A methionine flanked by lysines sits on a helix at the binding site of this target, a DUF6388 family protein from Enterobacteriaceae. The binder is a 63-residue minibinder with three helices.

Target sequence: MKTRKQCFEDARQLFISSNQVFIENIQNDAKSIASILGITEDDFINEEVNKAFMKHLDTLPGNSTVRIIEMMAPDEATKKALLLEYYQEISSVLGIPFETYLKENHITL

Starting binder: MNSKLRFLIFLYKRLSKKYKKAIKKKDKKAIKIYERKIKFLLKPMENPGESDKSPFEVWQLLQ

Every structure and every change in binding here is computed, not measured. Each candidate is made from the best design so far and compared with it. Swaps always refer to binder residues.

## Candidate 1

Problem. Is the predicted effect of Leu61→Phe on affinity positive, negative, or null?

Solution. Negative. On binder helix 3, either side chain rests against target Tyr86, Glu89, Ile90 and Val93, but the variant loses the salt bridge from binder Lys53 to target Glu89. A rigid ring may fit this patch less comfortably than leucine.

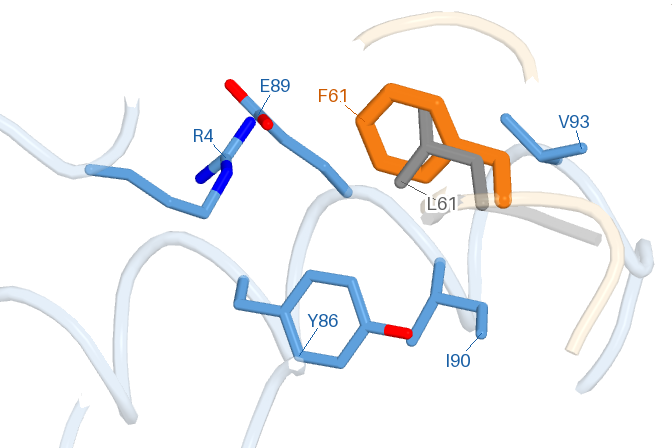
Leu61→Phe beside target Tyr86, Glu89, Ile90 and Val93, with the old side chain gray, the new one orange and target residues blue. Each close-up shows one of several predicted models, with close polar atoms joined by dashes; some don't hold up in repeat predictions, and the text doesn't count them.

## Candidate 2

Problem. Is Gln63→Thr expected to increase affinity for the target?

Solution. No; a decrease is expected. The binder's terminal glutamine hydrogen-bonds to target Ser64 and Thr65, including the latter's backbone. Threonine bonds to target Tyr86 instead, probably because it is too short to reach the original partners.

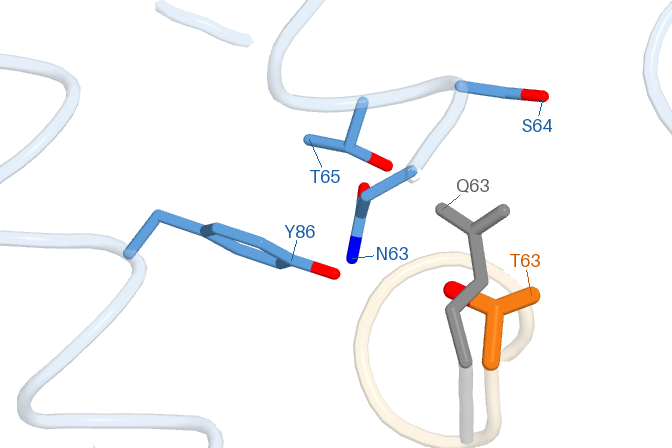
Gln63→Thr near target Ser64, Thr65 and Tyr86.

## Candidate 3

Problem. How does Arg14→Asn/Lys53→Tyr/Gln60→Val/Leu61→Trp look for binding?

Solution. Poor; predicted binding deteriorates. The binder shifts, and its salt bridges from Arg14 to target Asp58 and from Lys53 to target Glu89 disappear. Val60 touches target Lys5 and Phe8 but lacks glutamine's hydrogen bond to target Arg4, while Trp61 finds no stable partner. No single swap can be blamed.

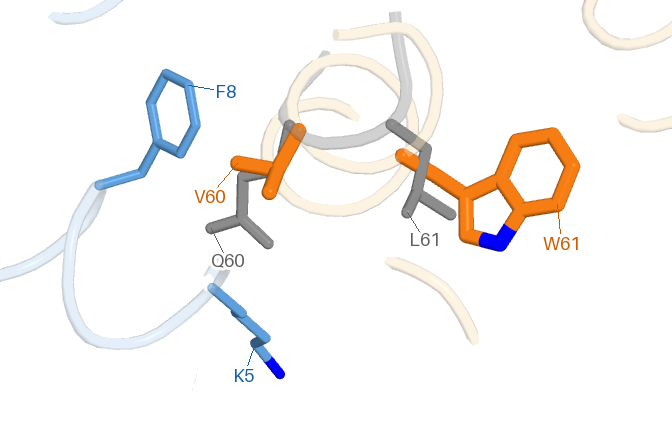
Gln60→Val/Leu61→Trp with target Lys5 and Phe8, the old binder overlaid on the new pose.

## Candidate 4

Problem. Does Ser3→Lys/Arg36→His/Phe56→Thr/Leu61→Tyr do anything to binding at all?

Solution. Yes, it is predicted to weaken it greatly. In a shifted pose, Lys3 pairs with target Asp43, replacing serine's bond to target Glu47. His36 lies against target Val93 rather than Leu94, and Thr56 hydrogen-bonds to target Asn50. Tyr61 leaves the patch leucine occupied, and the new polar contacts apparently cannot repay the lost packing.

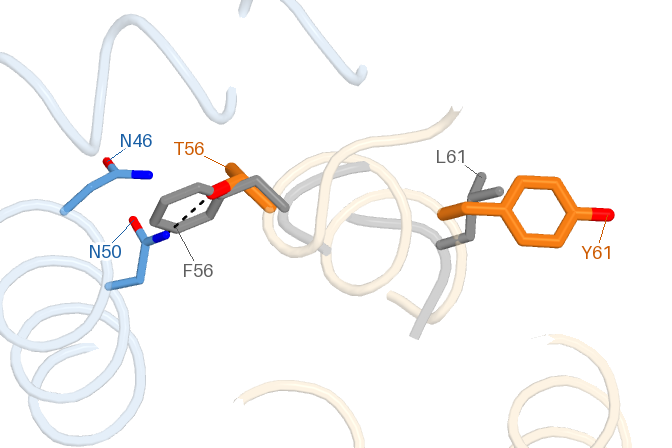
Leu61→Tyr/Phe56→Thr with target Asn46 and Asn50, the old binder overlaid on the new pose.

## Candidate 5

Problem. Would Phe56→Ile make the binder better?

Solution. Probably not; predicted binding looks unchanged. This helix 3 residue trades contact with target Asn50 and Phe53 for contact with target Phe8. One hydrophobic contact seems to stand in for another, so Phe56 stays.

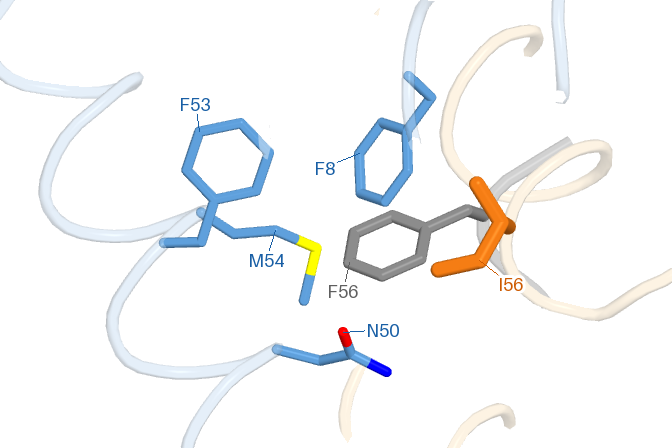
Phe56→Ile among target Phe8, Asn50, Phe53 and Met54.

## Candidate 6

Problem. Does Phe7→Met make this binder stickier to the target?

Solution. Yes, stickier in the prediction. On binder helix 1, phenylalanine lies against target Asn50 and Lys51, whereas methionine reaches target Glu47, Lys51 and Met54. Binder Arg6 also gains contact with target Ile39. A flexible chain plausibly follows this surface better than a ring. Met7 is carried forward.

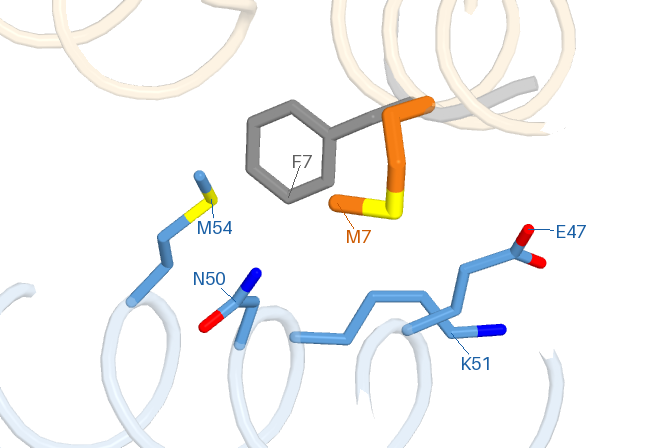
Phe7→Met beside target Glu47, Asn50, Lys51 and Met54.

## Candidate 7

Problem. Is the computed effect of Phe10→Asp on affinity positive, negative, or null?

Solution. Strongly negative. The helix 1 ring covers target Met54 and the side chains of target Lys51 and Lys55, but aspartate only grazes Lys51. Lysines may seem to invite an acid, yet their long hydrocarbon stems are also a packing surface, and that likely matters more here.

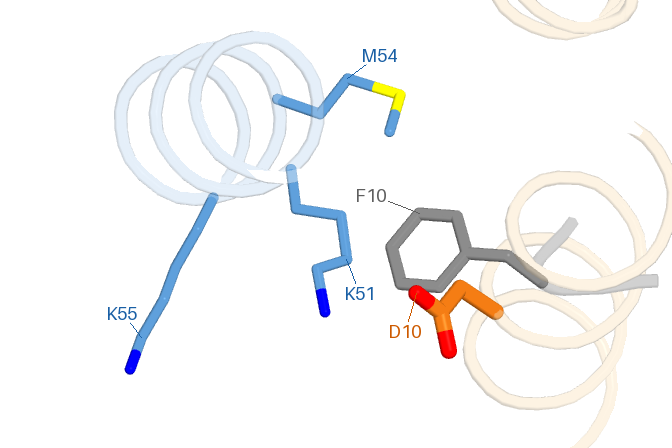
Phe10→Asp facing target Lys51, Met54 and Lys55.

## Candidate 8

Problem. Is Arg36→Asn expected to increase affinity for the target?

Solution. No; no change is expected. From binder helix 2, both residues touch target Leu94 and hydrogen-bond to its backbone, which suggests that arginine's charge is dispensable. Arg36 remains.

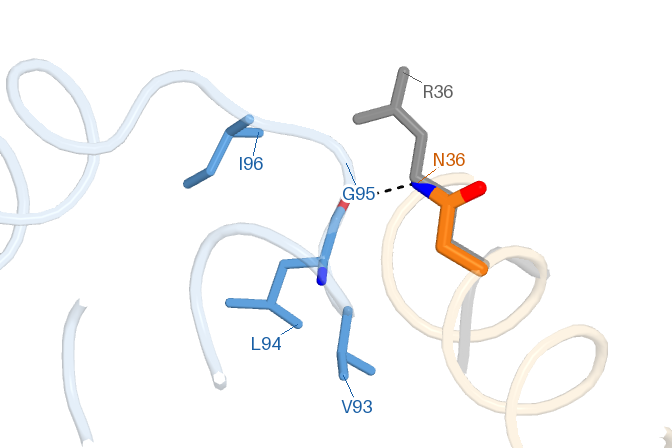
Arg36→Asn near target Val93, Leu94, Gly95 and Ile96.

## Candidate 9

Problem. How does Phe10→Lys look for binding?

Solution. Very poor; predicted binding falls sharply. Lysine gives up the ring's packing on target Lys51, Met54 and Lys55 and brings a positive charge close to Lys51. Binder Arg6 also loses target Ile39 and Asp43. Since either charge fares badly at position 10, lost hydrophobic cover is the likely common cause.

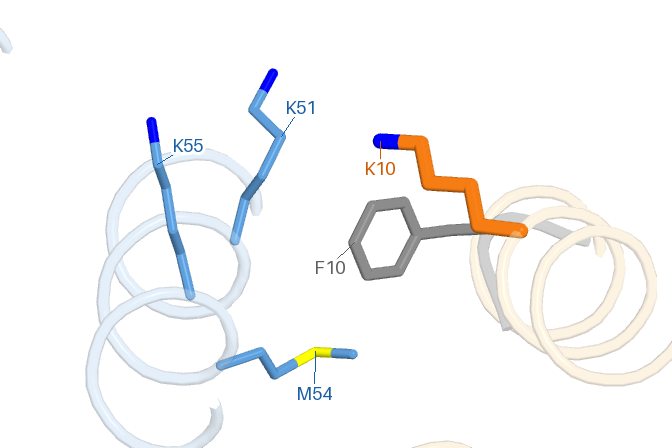
Phe10→Lys facing target Lys51, Met54 and Lys55.

## Candidate 10

Problem. Does Phe10→Trp do anything to binding at all?

Solution. Yes, it strengthens predicted binding. Tryptophan meets the same target residues, Lys51, Met54 and Lys55, and its larger ring probably covers them more fully, although binder Met7 and Leu11 lose contact with Met54. Trp10 joins the best design so far.

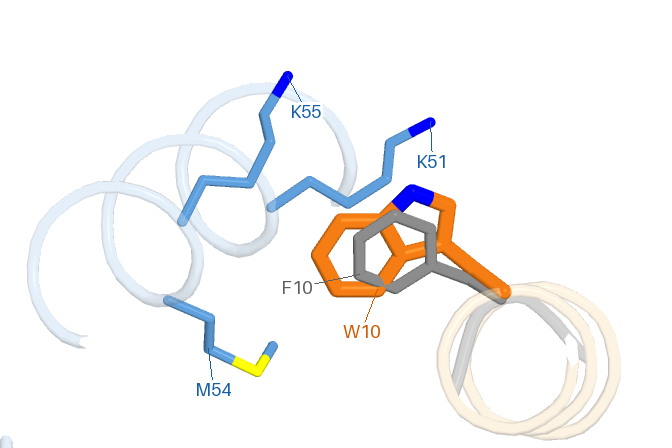
Phe10→Trp facing target Lys51, Met54 and Lys55.

## Candidate 11

Problem. Would Arg36→Tyr make the binder better?

Solution. Probably not; computed binding is about the same. Tyrosine drops the hydrogen bond to the backbone of target Leu94 but lies against target Leu94 and Gly95, perhaps an even exchange. Arg36 is retained.

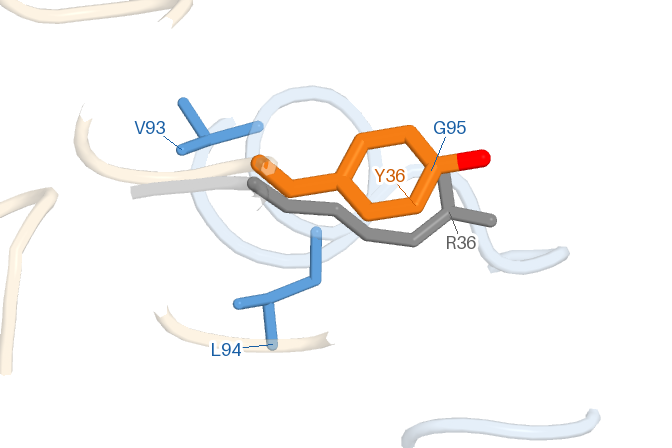
Arg36→Tyr near target Val93, Leu94 and Gly95.

## Candidate 12

Problem. Does Lys29→His/Ile33→Met/Phe56→Met/Trp59→Tyr make this binder stickier to the target?

Solution. Yes, it is predicted to be stickier. On helix 2, His29 merely brushes target Glu104, while Met33 reaches target Ile96, where isoleucine only grazed target Leu94. On helix 3, Met56 keeps target Phe53 and Met54, trading target Arg12 and Asn50 for Phe8. Tyr59 leaves target Phe8 but stays against target Met54 and Leu57, and it adds hydrogen bonds to target Asp58 and Ser64, as its hydroxyl allows.

Binder Lys18 also pairs with target Asp58, while binder Gln63 loses its bonds to target Thr65. The gain cannot be assigned to one swap, and all four are carried forward.

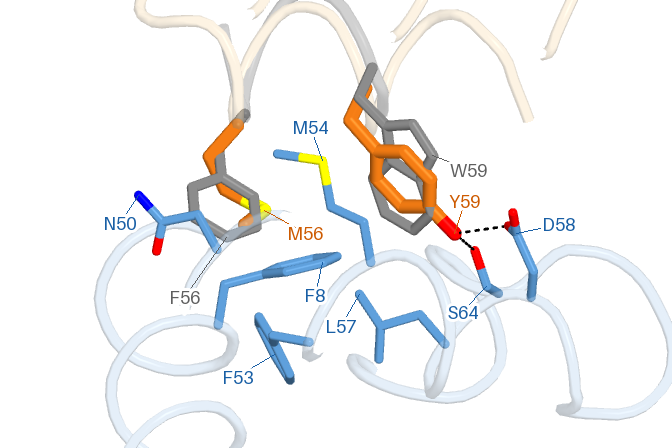
Trp59→Tyr/Phe56→Met among target Phe8, Phe53, Met54, Leu57, Asp58 and Ser64.

## Candidate 13

Problem. Is the modelled effect of Arg6→Leu on affinity positive, negative, or null?

Solution. Negative, by a wide margin. From helix 1, arginine forms salt bridges with target Asp43 and Glu47 and leans on target Ile39. Leucine makes no lasting contact, presumably lacking both the reach and the charge for this acidic patch.

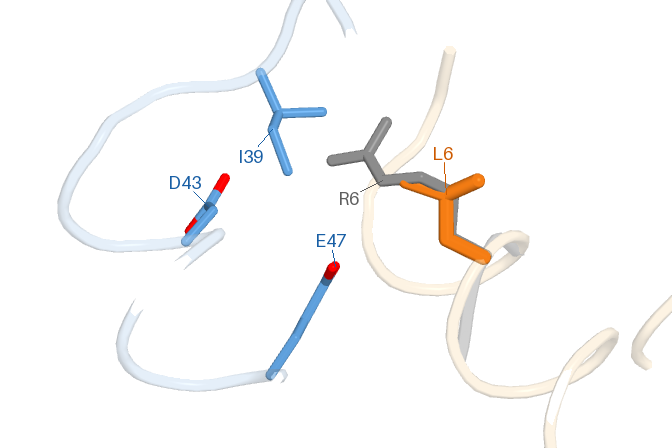
Arg6→Leu near target Ile39, Asp43 and Glu47.

## Candidate 14

Problem. Is Met7→Asp expected to increase affinity for the target?

Solution. No; a large decrease is expected. Packing against target Glu47, Lys51 and Met54 gives way to a negative charge beside Glu47, which probably repels it. Neighboring binder Arg6 also loses target Ile39 and Asp43.

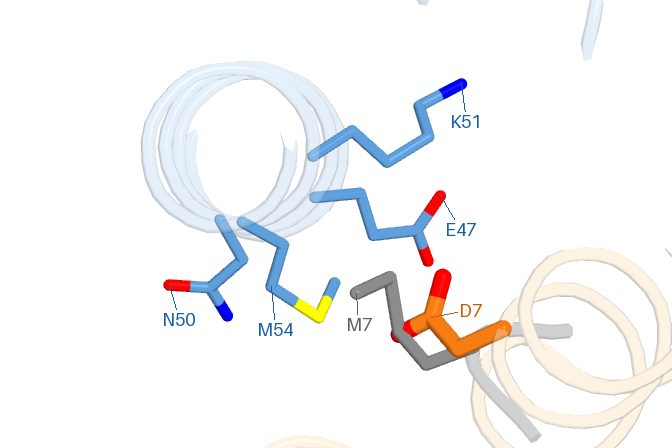
Met7→Asp beside target Glu47, Lys51 and Met54.

## Candidate 15

Problem. How does Leu11→Trp/Lys18→Phe/Lys37→Leu/Gln63→Arg look for binding?

Solution. Very poor; predicted binding deteriorates badly. The complex cannot be modelled reliably, so the new contacts are unknown. Previously, Leu11 skimmed target Met54, Lys18 paired with target Asp58, Lys37 touched target Leu94 and Gln63 bonded to target Ser64. Which swap does the damage is unresolved.

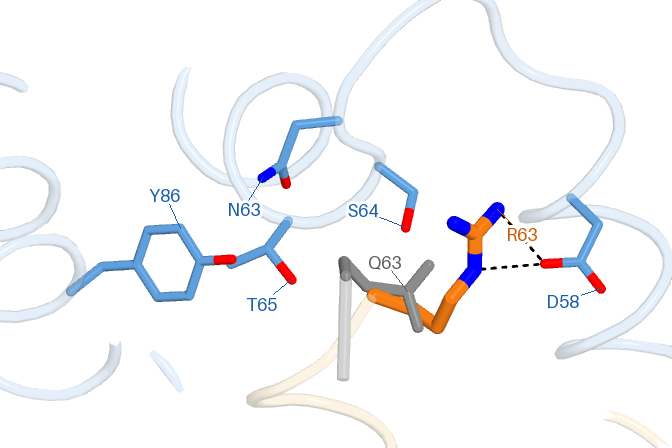
Gln63→Arg with target Asp58, Asn63, Ser64, Thr65 and Tyr86.

## Candidate 16

Problem. Does Met7→Phe do anything to binding at all?

Solution. Yes, it weakens predicted binding greatly. The restored ring touches target Glu47, Asn50 and Lys51 but misses Met54. Binder Arg6 loses target Ile39 and Asp43, and binder Lys18 loses target Asp58. As in candidate 6, methionine is favored, possibly because it also leaves Arg6 better placed.

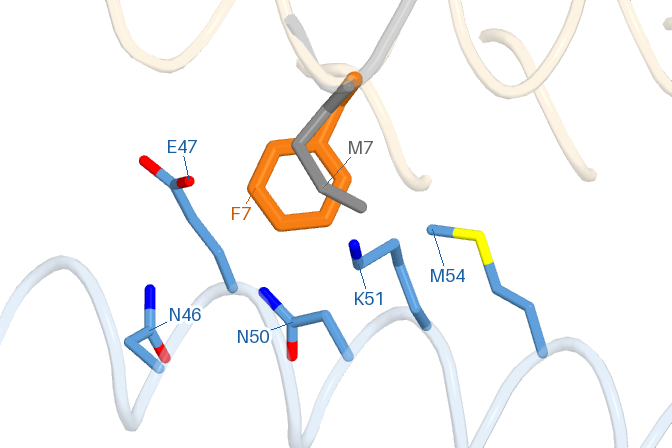
Met7→Phe beside target Glu47, Asn50, Lys51 and Met54.

## Candidate 17

Problem. Would Lys13→Pro/Arg14→Gln/Met45→Ile/Asp52→Lys make the binder better?

Solution. Probably not; it looks far worse in the prediction, with no trustworthy placement on the target. Of the replaced residues, only Arg14 had a steady contact, its salt bridge to target Asp58. Losing that could hurt, as could a proline disrupting helix 1, but the effects cannot be separated.

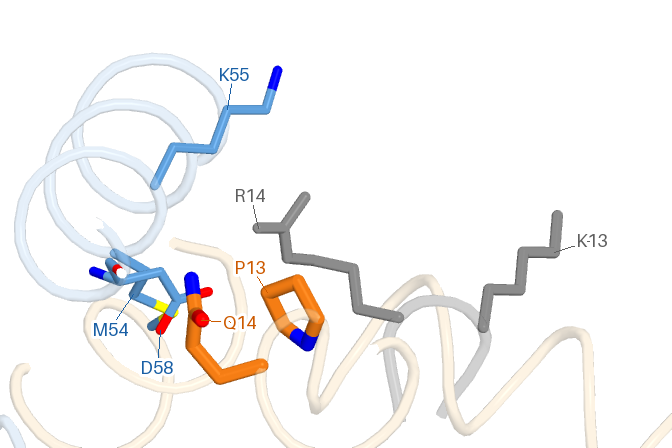
Arg14→Gln/Lys13→Pro with target Met54, Lys55 and Asp58, the variant overlaid on the earlier design's pose.

## Candidate 18

Problem. Does Arg6→Gln/Arg36→Met/Leu61→Met/Gln63→Ala make this binder stickier to the target?

Solution. No, it is predicted to be much less sticky. Gln6 loses arginine's hold on target Ile39, Asp43 and Glu47. Met36 still touches target Leu94 and Ile96 but forfeits the hydrogen bonds to the target backbone. Met61 loses target Tyr86, and Ala63 cannot keep the bond to target Ser64. Candidate 13 makes position 6 a suspect, though nothing here isolates it.

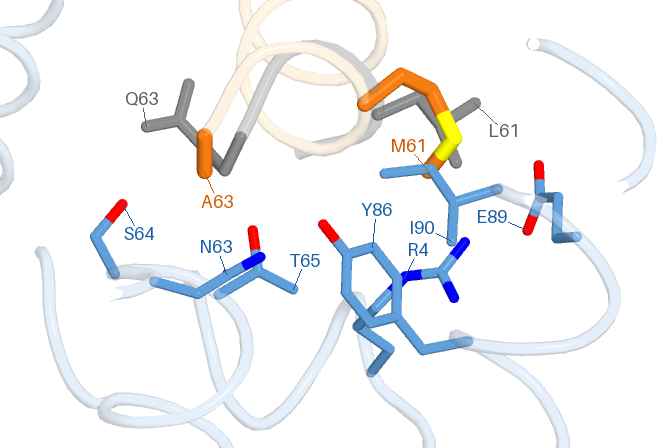
Leu61→Met/Gln63→Ala near target Ser64, Thr65, Tyr86, Glu89 and Ile90.

## What the target wants

The best design overall is candidate 12, carrying Phe7→Met/Phe10→Trp/Lys29→His/Ile33→Met/Phe56→Met/Trp59→Tyr. It is predicted to bind far better than the start, with a confidently modelled interface.

Final binder: MNSKLRMLIWLYKRLSKKYKKAIKKKDKHAIKMYERKIKFLLKPMENPGESDKSPMEVYQLLQ

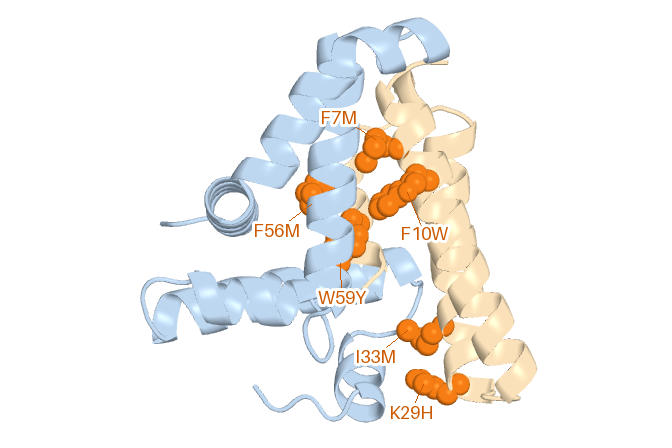
The final complex, with the target pale blue, the binder pale orange and side chains that differ from the start shown as orange spheres.

The predictions favor hydrophobic cover around target Met54: a flexible methionine at binder position 7 and a large aromatic, preferably tryptophan, at 10. Beside these, they favor arginine at 6, facing target Asp43 and Glu47. Binder Arg14 and Lys18 supply positive charge to target Asp58, though neither is tested alone.

Toward the binder's other end, leucine is favored at 61, against target Tyr86, Ile90 and Val93, and glutamine at 63, near target Ser64. Binder Gln60 bonds to target Arg4, Thr65 and Tyr86 but is never swapped by itself. Binder Met33, Met56 and Tyr59 are supported only as a group, together with His29. Position 36 tolerates asparagine or tyrosine, and 56 accepts isoleucine in place of phenylalanine.

The predictions argue against either charge at binder position 10, an acid or phenylalanine at 7, giving up the arginine at 6, shortening the side chain at 63, and putting an aromatic ring at 61.